Redesigning an antibody Fv against a Streptomyces anti-sigma-factor antagonist

The target is an anti-sigma-factor antagonist from Streptomyces, possibly one domain of it: MDLHGDRAAIRLTGEVDLGTAPGLRRAICACLGQHRPCALDLHLAEVSFCDCTGLNTLLWARLEAADAGAALVVRGPLQSGVARLLSVTGTDTVLGPLAA

The starting Fv, numbered sequentially along each chain, is: VH: EVKLVESGGGLVKPGGSLKLSCAASGFTSDLFRDSWVRQSPEKRLEWVAEVKLPINKKYYPDTVTGRFTISRDNAKNILYLEMSSLRSEDTAMYYCTRRDLETDPGDFFAYWGQGTLVTVSA VL: DILLTQSPASLSASVGETVTITCRASENIFNFLAWYQQKQGKSPQLLVYNAANLLEGVPSRFSGSGSDTQFSLKINTLQPEDFGTYYCQHRGLGSWTFGGGTKLEIK

Structure prediction before any mutation:
Amino acid sequence: MDLHGDRAAIRLTGEVDLGTAPGLRRAICACLGQHRPCALDLHLAEVSFCDCTGLNTLLWARLEAADAGAALVVRGPLQSGVARLLSVTGTDTVLGPLAA
Amino acid sequence: EVKLVESGGGLVKPGGSLKLSCAASGFTSDLFRDSWVRQSPEKRLEWVAEVKLPINKKYYPDTVTGRFTISRDNAKNILYLEMSSLRSEDTAMYYCTRRDLETDPGDFFAYWGQGTLVTVSA
Amino acid sequence: DILLTQSPASLSASVGETVTITCRASENIFNFLAWYQQKQGKSPQLLVYNAANLLEGVPSRFSGSGSDTQFSLKINTLQPEDFGTYYCQHRGLGSWTFGGGTKLEIK
Repeated sequence: MDLHGDRAAIRLTGEVDLGTAPGLRRAICACLGQHRPCALDLHLAEVSFCDCTGLNTLLWARLEAADAGAALVVRGPLQSGVARLLSVTGTDTVLGPLAA
Repeated sequence: EVKLVESGGGLVKPGGSLKLSCAASGFTSDLFRDSWVRQSPEKRLEWVAEVKLPINKKYYPDTVTGRFTISRDNAKNILYLEMSSLRSEDTAMYYCTRRDLETDPGDFFAYWGQGTLVTVSA
Repeated sequence: DILLTQSPASLSASVGETVTITCRASENIFNFLAWYQQKQGKSPQLLVYNAANLLEGVPSRFSGSGSDTQFSLKINTLQPEDFGTYYCQHRGLGSWTFGGGTKLEIK
């Protein structure tokens, strides 16, 4: 977890799924509670796999960040499977990614 | 075995006050969200308060804002709801709930107490 | 705030039948929807989360489906213990919303 001004960043690697979701939720809550950022960047370039559970965790993170006063921003570039999941589900309209 | 037990309900006149308690036991996670949800006599469910850890931020719907206060005694693992300026529409069964963010199902109300009845009547 | 509309408001069915109840959201909630069962005199119990995931211990005759704005809970081969009221629920920004409930009565 990195801080840059009023922004925080979390870099995710590997898989975002049922097995990894609890750790991600803990990291999000710790970041929001300890740093109180105005924006939270999630860097997903090293994420090789994300399923519907992983996607729900990202959508949850957006809501939790917003409740804490932070805008959640997904940073790419996304690997093709992850990009396709966001596109076919329509969640890219709320998650992004935003251009670096 | 996890358990949530509410207490402190009762009969109160309009404009009165009550303090509800919820004792939690058997939980092992330290990453959770505690809430109060009430059910009217018409069986409508309404969320009425939440405290989010670790930031300890408190959230309320407009229906109770300024009248209800949620708090926790973390050492005793007790959740409170202080209610003031009670109205007849506050008559309900009050449940405490816990969402355990470290387990499945995560951000949904998996754990409920038995409820404590609050009746606001002249 | 997001409105959840459940239908039907009440339903009567015989043991062994298959029933479906629905929940419609006023805007896209993706799959952030849960289903609860409340038996007479008891607190609500979570059955389904994230639209389609059964909580451990819930009988497989229950299934959830749907996404975005339209969701369903299906109960196959209805049993006597299934009567009660069913609620859908979503988590939104700074709030939680419940549907109005569907009362399931067994003939």

All structures and binding changes here come from predictions of each variant's interface, not from measurement.

Round one combines light F32T/R91Y. Light Phe32 rests against the target's Asn56, Leu59, Trp60 and Leu63, while light Arg91 lies on Leu63 and forms salt bridges with Glu64 and Asp67. The pair comes out behind the starting design in the prediction. Thr32 only grazes Asn56, and Tyr91 keeps Leu63 but has no charge to offer the acids. Lost hydrophobic cover and lost charge pairing could each explain the result.

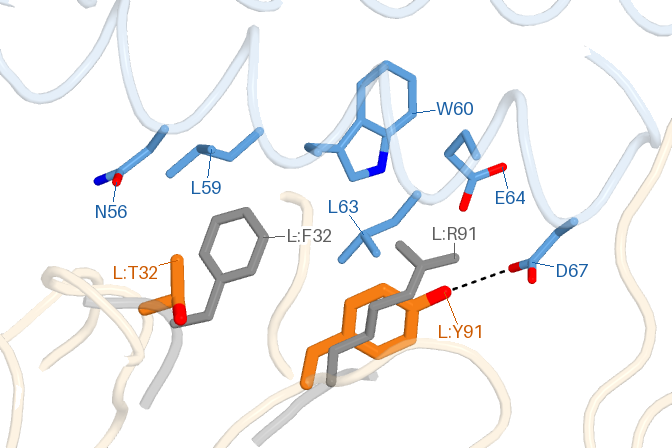
Light F32T/R91Y near the target's Leu59, Trp60, Leu63, Glu64 and Asp67, with old side chains gray, new ones orange and target residues blue. Throughout, dashed lines are the polar contacts of just the one model drawn; the description keeps to bonds found in a majority of the models.

Round two makes heavy E102D/G106P in CDR-H3, where Glu102 pairs with the target's Arg26 and Gly106 just brushes Arg25. The modelled interface improves, making this the running best. The shorter Asp102 keeps its salt bridge, and Pro106 lays its ring against the target's Arg25 and Trp60. Heavy Asp107 also eases away from Trp60 and from the like charge of the target's Glu64. Proline plausibly adds packing while stiffening the loop, though its share cannot be separated from that of Asp102.

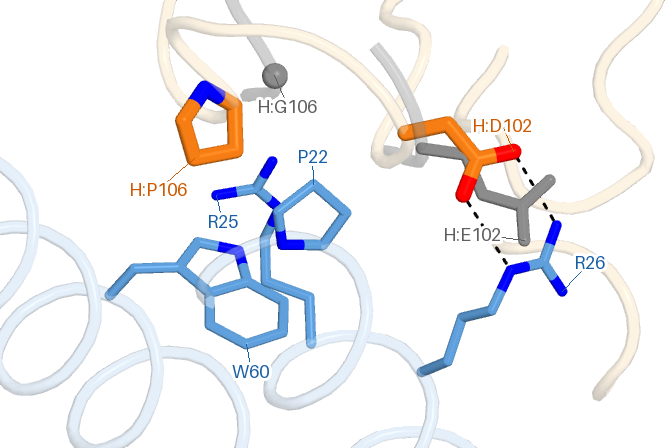
Heavy E102D/G106P with the target's Pro22, Arg25, Arg26 and Trp60.

Round three tries light G92R/L93K in CDR-L3. Gly92 has only a glancing contact with the target's Leu63, and Leu93 sits against Ala66 and Asp67. This variant underperforms the running best in silico. Arg92 does no more than the glycine did, Lys93 retains only Ala66, and light Phe32 slips off the target's Trp60. Neither new charge finds a salt bridge despite the acids nearby, so the loop seems to give up packing for nothing.

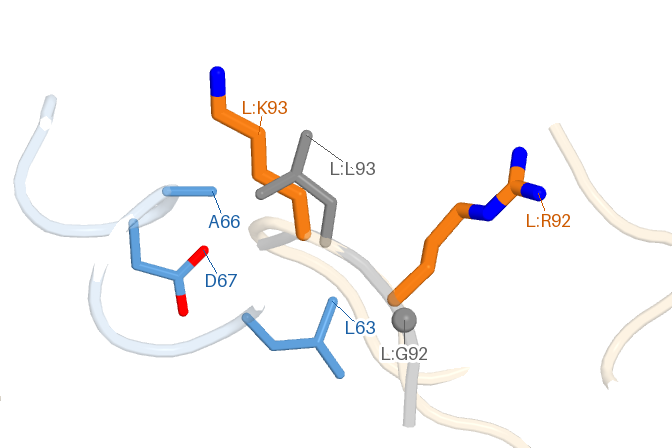
Light G92R/L93K beside the target's Leu63, Ala66 and Asp67.

Round four pairs heavy Y59F with light R91Y. Heavy Tyr59 leans on the target's Asp67, and light Arg91 still spans Leu63, Glu64 and Asp67. The predicted effect is negative. Phe59 preserves the Asp67 contact, but Tyr91 forms no salt bridges and hardly reaches the target. Light Phe32 leaves Trp60 and Leu63, and light Gly94 loses its backbone hydrogen bond to Asp67. Both variants with R91Y have fallen behind, which suggests that these acids need the arginine.

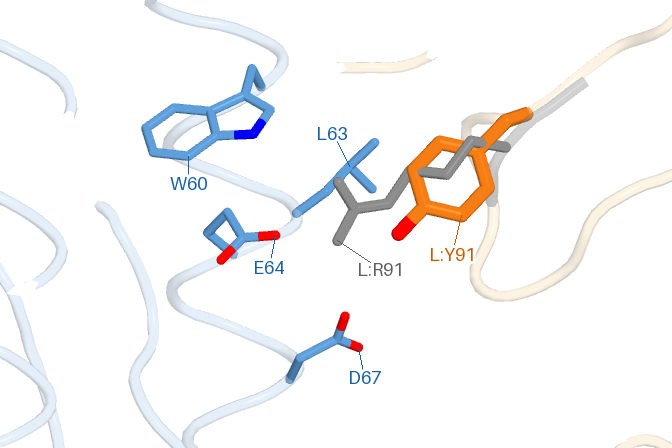
Light R91Y with the target's Trp60, Leu63, Glu64 and Asp67.

Round five brings heavy D107N and light F32I. Heavy Asp107 is by now in marginal contact with the target's Trp60, while light Phe32 covers Asn56, Leu59, Trp60 and Leu63. The combination comes out ahead in the prediction and becomes the running best. Asn107 settles onto Trp60, Ile32 concentrates on Leu59, and light Asn50 gains a hydrogen bond to the target's Asn56, although the bond from light Gly94 to Asp67 is lost. A neutral amide probably suits a spot near the target's Glu64 better than an acid does. Isoleucine, unlike the earlier threonine, keeps a wholly hydrophobic side chain on the helix.

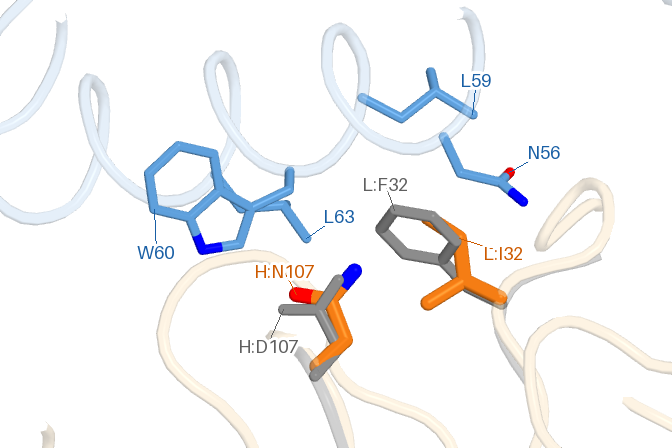
Heavy D107N and light F32I against the target's Asn56, Leu59, Trp60 and Leu63.

Round six introduces heavy R99Y/L101Y. Arg99 has no consistent partner on the target at this stage, and Leu101 hydrogen bonds to Arg25 through its backbone. The modelled interface deteriorates sharply. Tyr99 skims the target's Arg25 and Trp60, while Tyr101 reaches Cys29 and hydrogen bonds to Glu64, but the backbone bond to Arg25 is gone, as is the bond from light Asn50 to Asn56. Two bulky rings may shift CDR-H3 out of position, at a cost the new contacts cannot repay.

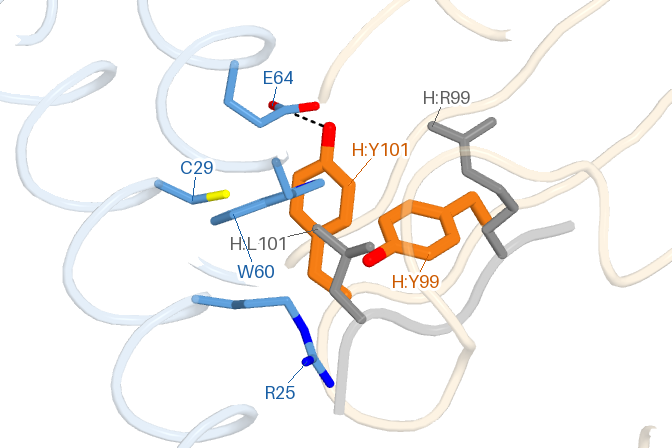
Heavy R99Y/L101Y among the target's Arg25, Cys29, Trp60 and Glu64.

Round seven makes heavy K52H/D104E. Lys52, in CDR-H2, forms salt bridges with the target's Glu64 and Asp67, and Asp104 only just reaches Arg25. The mutations are predicted to be advantageous and are carried into the running best. His52 gives up the salt bridges but stays against Asp67, and heavy Arg99 now pairs with Glu64. Glu104 forms a salt bridge with the target's Arg25 and touches Leu18, while heavy Lys57 bonds to the Asp67 backbone. The extra methylene of glutamate likely supplies reach that aspartate lacked, and Arg99 may make up for the missing lysine.

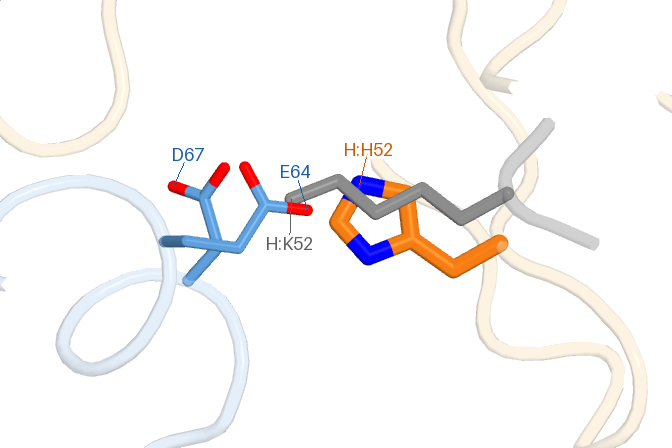
Heavy K52H next to the target's Glu64 and Asp67.

Round eight tests heavy N107F with light N31S. Heavy Asn107 sits on the target's Trp60, and light Asn31 hydrogen bonds to Asn56. In the prediction this design trails the running best. Phe107 spreads across Leu59, Trp60 and Leu63, but light Ile32 loses the hold it has by now on Leu63, and light Arg91 loses Glu64. Ser31 makes no lasting contact. The ring may simply take surface from its neighbours, though the missing hydrogen bond could matter as well.

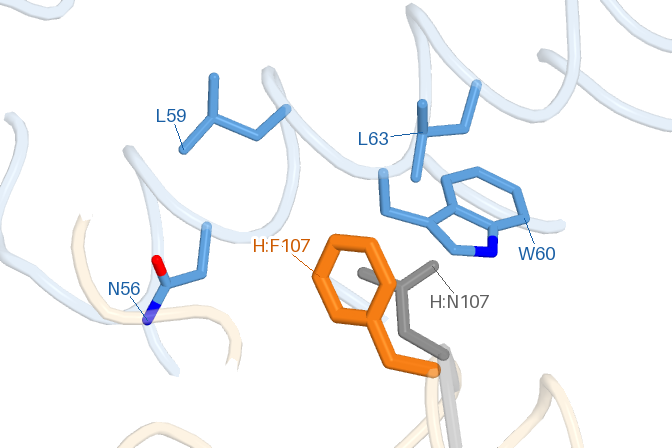
Heavy N107F with the target's Asn56, Leu59, Trp60 and Leu63.

Round nine applies heavy P106G/N107A to two residues that lie against the target's Trp60, with Pro106 also touching Arg25. The predicted effect is strongly negative. Gly106 and Ala107 scarcely meet the tryptophan, light Ile32 comes off Leu59, and heavy Lys57 loses its bond to Asp67. The likely explanation is that the small residues leave the indole uncovered and the loop more flexible.

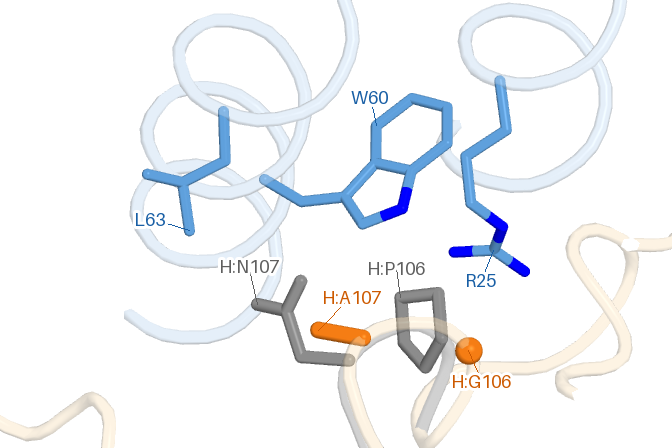
Heavy P106G/N107A near the target's Arg25, Trp60 and Leu63.

Round ten makes heavy R99T/L101A. Arg99 now pairs with the target's Glu64, and Leu101 contacts Trp60 in addition to its backbone bond with Arg25. The variant underperforms by a wide margin in silico. Thr99 has no stable contact, and Ala101 keeps the backbone bond but loses Trp60. Heavy His52 shifts from Asp67 to Glu64, and heavy Ile55 leaves the target's Gly33 and Arg36. The backbone bond alone is evidently not enough, and the arginine's charge, the leucine's packing or both seem to be needed.

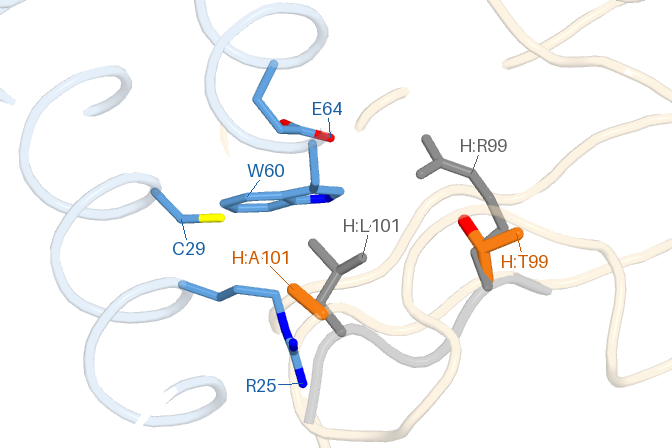
Heavy R99T/L101A with the target's Arg25, Cys29, Trp60 and Glu64.

Round eleven combines heavy N107F with light I32F, replacing the asparagine on the target's Trp60 and the isoleucine on Leu59 and Leu63. This comes out far behind in the prediction. Phe107 contacts Trp60 and Leu63, and Phe32 contacts Leu59 and Leu63, yet both heavy Arg99 and light Arg91 lose their salt bridges to Glu64. Two rings converging on the same leucine may crowd the site and disturb the charge pairs beside it.

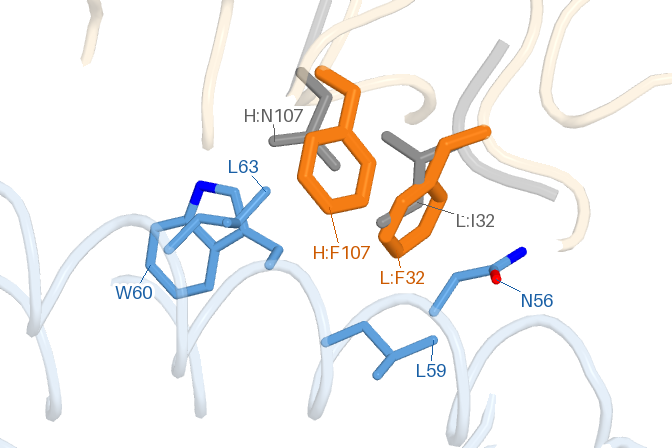
Heavy N107F and light I32F beside the target's Asn56, Leu59, Trp60 and Leu63.

Round twelve tries heavy T103G/N107F. Thr103 makes a backbone hydrogen bond to the target's Arg25, and Asn107 rests on Trp60. The modelled interface deteriorates. Gly103 retains the bond, and Phe107 extends over Asn56, Leu59, Trp60 and Leu63, but light Ile32 loses Leu63 and heavy Arg99 loses Glu64. All three variants with Phe107 have dropped a salt bridge to Glu64 and fallen behind, which implicates the ring, although it never appears alone.

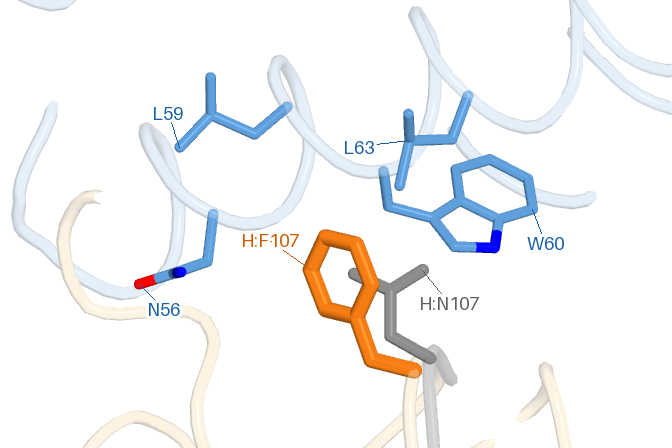
Heavy N107F over the target's Asn56, Leu59, Trp60 and Leu63.

Round thirteen brings heavy D30W/P106S. Asp30, in CDR-H1, pairs with the target's Arg26, and Pro106 contacts Arg25 and Trp60. The change is predicted to be damaging. Trp30 finds no regular partner, while Ser106 stays against Trp60 and hydrogen bonds to it but lets go of Arg25. The backbone bond to Arg25 from heavy Thr103 gives way to one from Asp102. The lost salt bridge and a less constrained loop are both plausible causes.

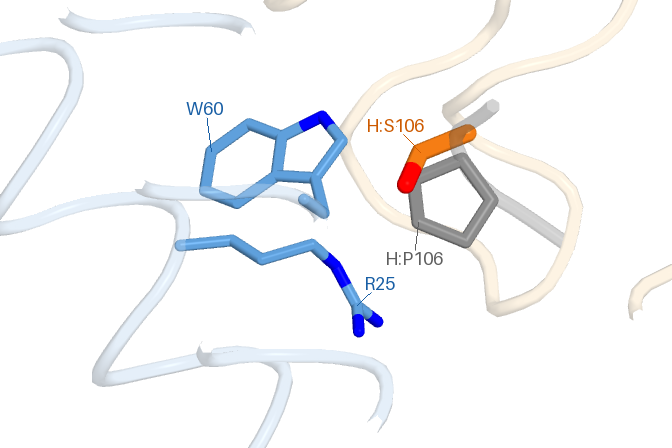
Heavy P106S with the target's Arg25 and Trp60.

Round fourteen pairs heavy L31D with light F30H, at opposite edges of the interface. Heavy Leu31 lies against the target's Arg26 and Cys29, and light Phe30 against Gly90, Thr91 and Val94. The design does much worse than the running best in silico. Asp31 touches Arg26 without forming a salt bridge and loses Cys29, and neighbouring heavy Asp30 loses its own bridge to Arg26. His30 hydrogen bonds to Thr91 and keeps Val94 but leaves Gly90. Polar groups appear to be poor substitutes for nonpolar packing at one or both sites.

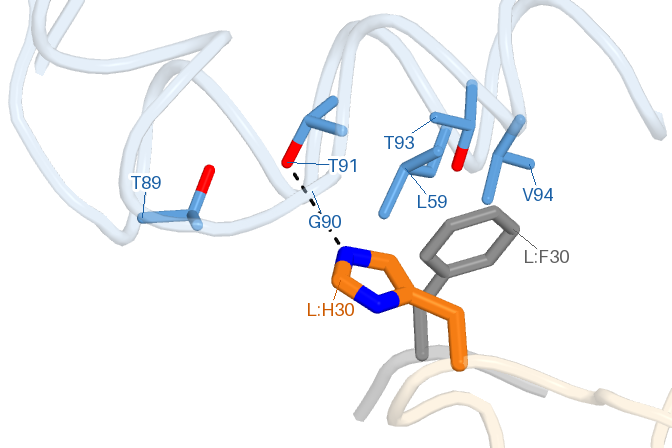
Light F30H near the target's Leu59, Gly90, Thr91 and Val94.

Round fifteen makes heavy N107G and light F30Y, altering the asparagine on the target's Trp60 and the phenylalanine on Gly90, Thr91 and Val94. The predicted effect is large and negative. Gly107 all but loses Trp60, and light Ile32 leaves Leu63. Tyr30 keeps Thr91 and Val94 and adds a hydrogen bond to Thr93, but loses Gly90. Removing the side chain at 107 probably opens a gap, as alanine seemed to, though the tyrosine may also contribute.

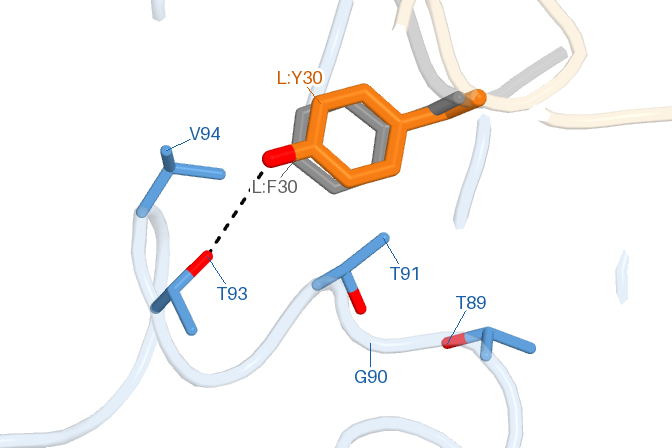
Light F30Y beside the target's Gly90, Thr91, Thr93 and Val94.

The overall best is the design from round seven, carrying heavy K52H/E102D/D104E/G106P/D107N and light F32I. It comes out far ahead of the start in the prediction, with a confidently modelled interface, and its sequence is: VH: EVKLVESGGGLVKPGGSLKLSCAASGFTSDLFRDSWVRQSPEKRLEWVAEVHLPINKKYYPDTVTGRFTISRDNAKNILYLEMSSLRSEDTAMYYCTRRDLDTEPPNFFAYWGQGTLVTVSA VL: DILLTQSPASLSASVGETVTITCRASENIFNILAWYQQKQGKSPQLLVYNAANLLEGVPSRFSGSGSDTQFSLKINTLQPEDFGTYYCQHRGLGSWTFGGGTKLEIK

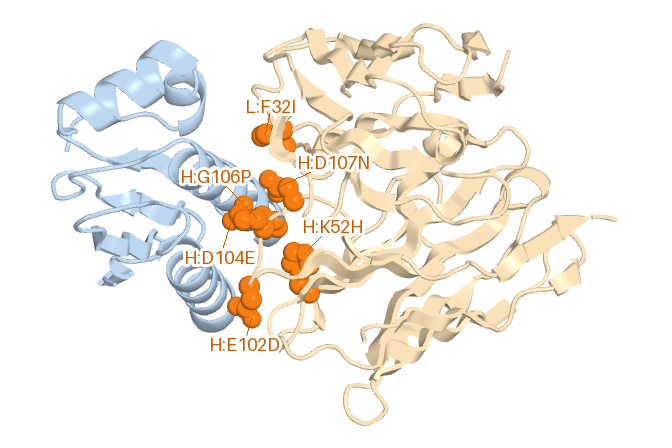
The whole final complex, with the target pale blue, the binder pale orange and side chains that differ from the start as orange spheres.

The predictions favor a binder that matches two oppositely charged patches and fits closely over the hydrophobic surface beside them, with the caveat that every mutation was tested in a pair. The target's Arg25 and Arg26 are best met by acids, namely aspartates at heavy 30 and 102 and the longer glutamate at heavy 104, backed by main-chain hydrogen bonds from heavy 101 and 103. Its Glu64 and Asp67 call for arginines, with light Arg91 reaching both and heavy Arg33 and Arg99 pairing with Glu64, while histidine suffices at heavy 52.

Around the target's Leu59, Trp60 and Leu63, the predictions favor moderate size: leucine at heavy 101, proline at heavy 106, neutral asparagine at heavy 107 and isoleucine at light 32. At the edges they favor nonpolar heavy Leu31 and light Phe30, with light Asn31 bonding to the target's Asn56. They argue against adding aromatic bulk to CDR-H3, trimming the residues that cover Trp60, adding charges that find no partner, and trading established salt bridges or packing for a new hydrogen bond.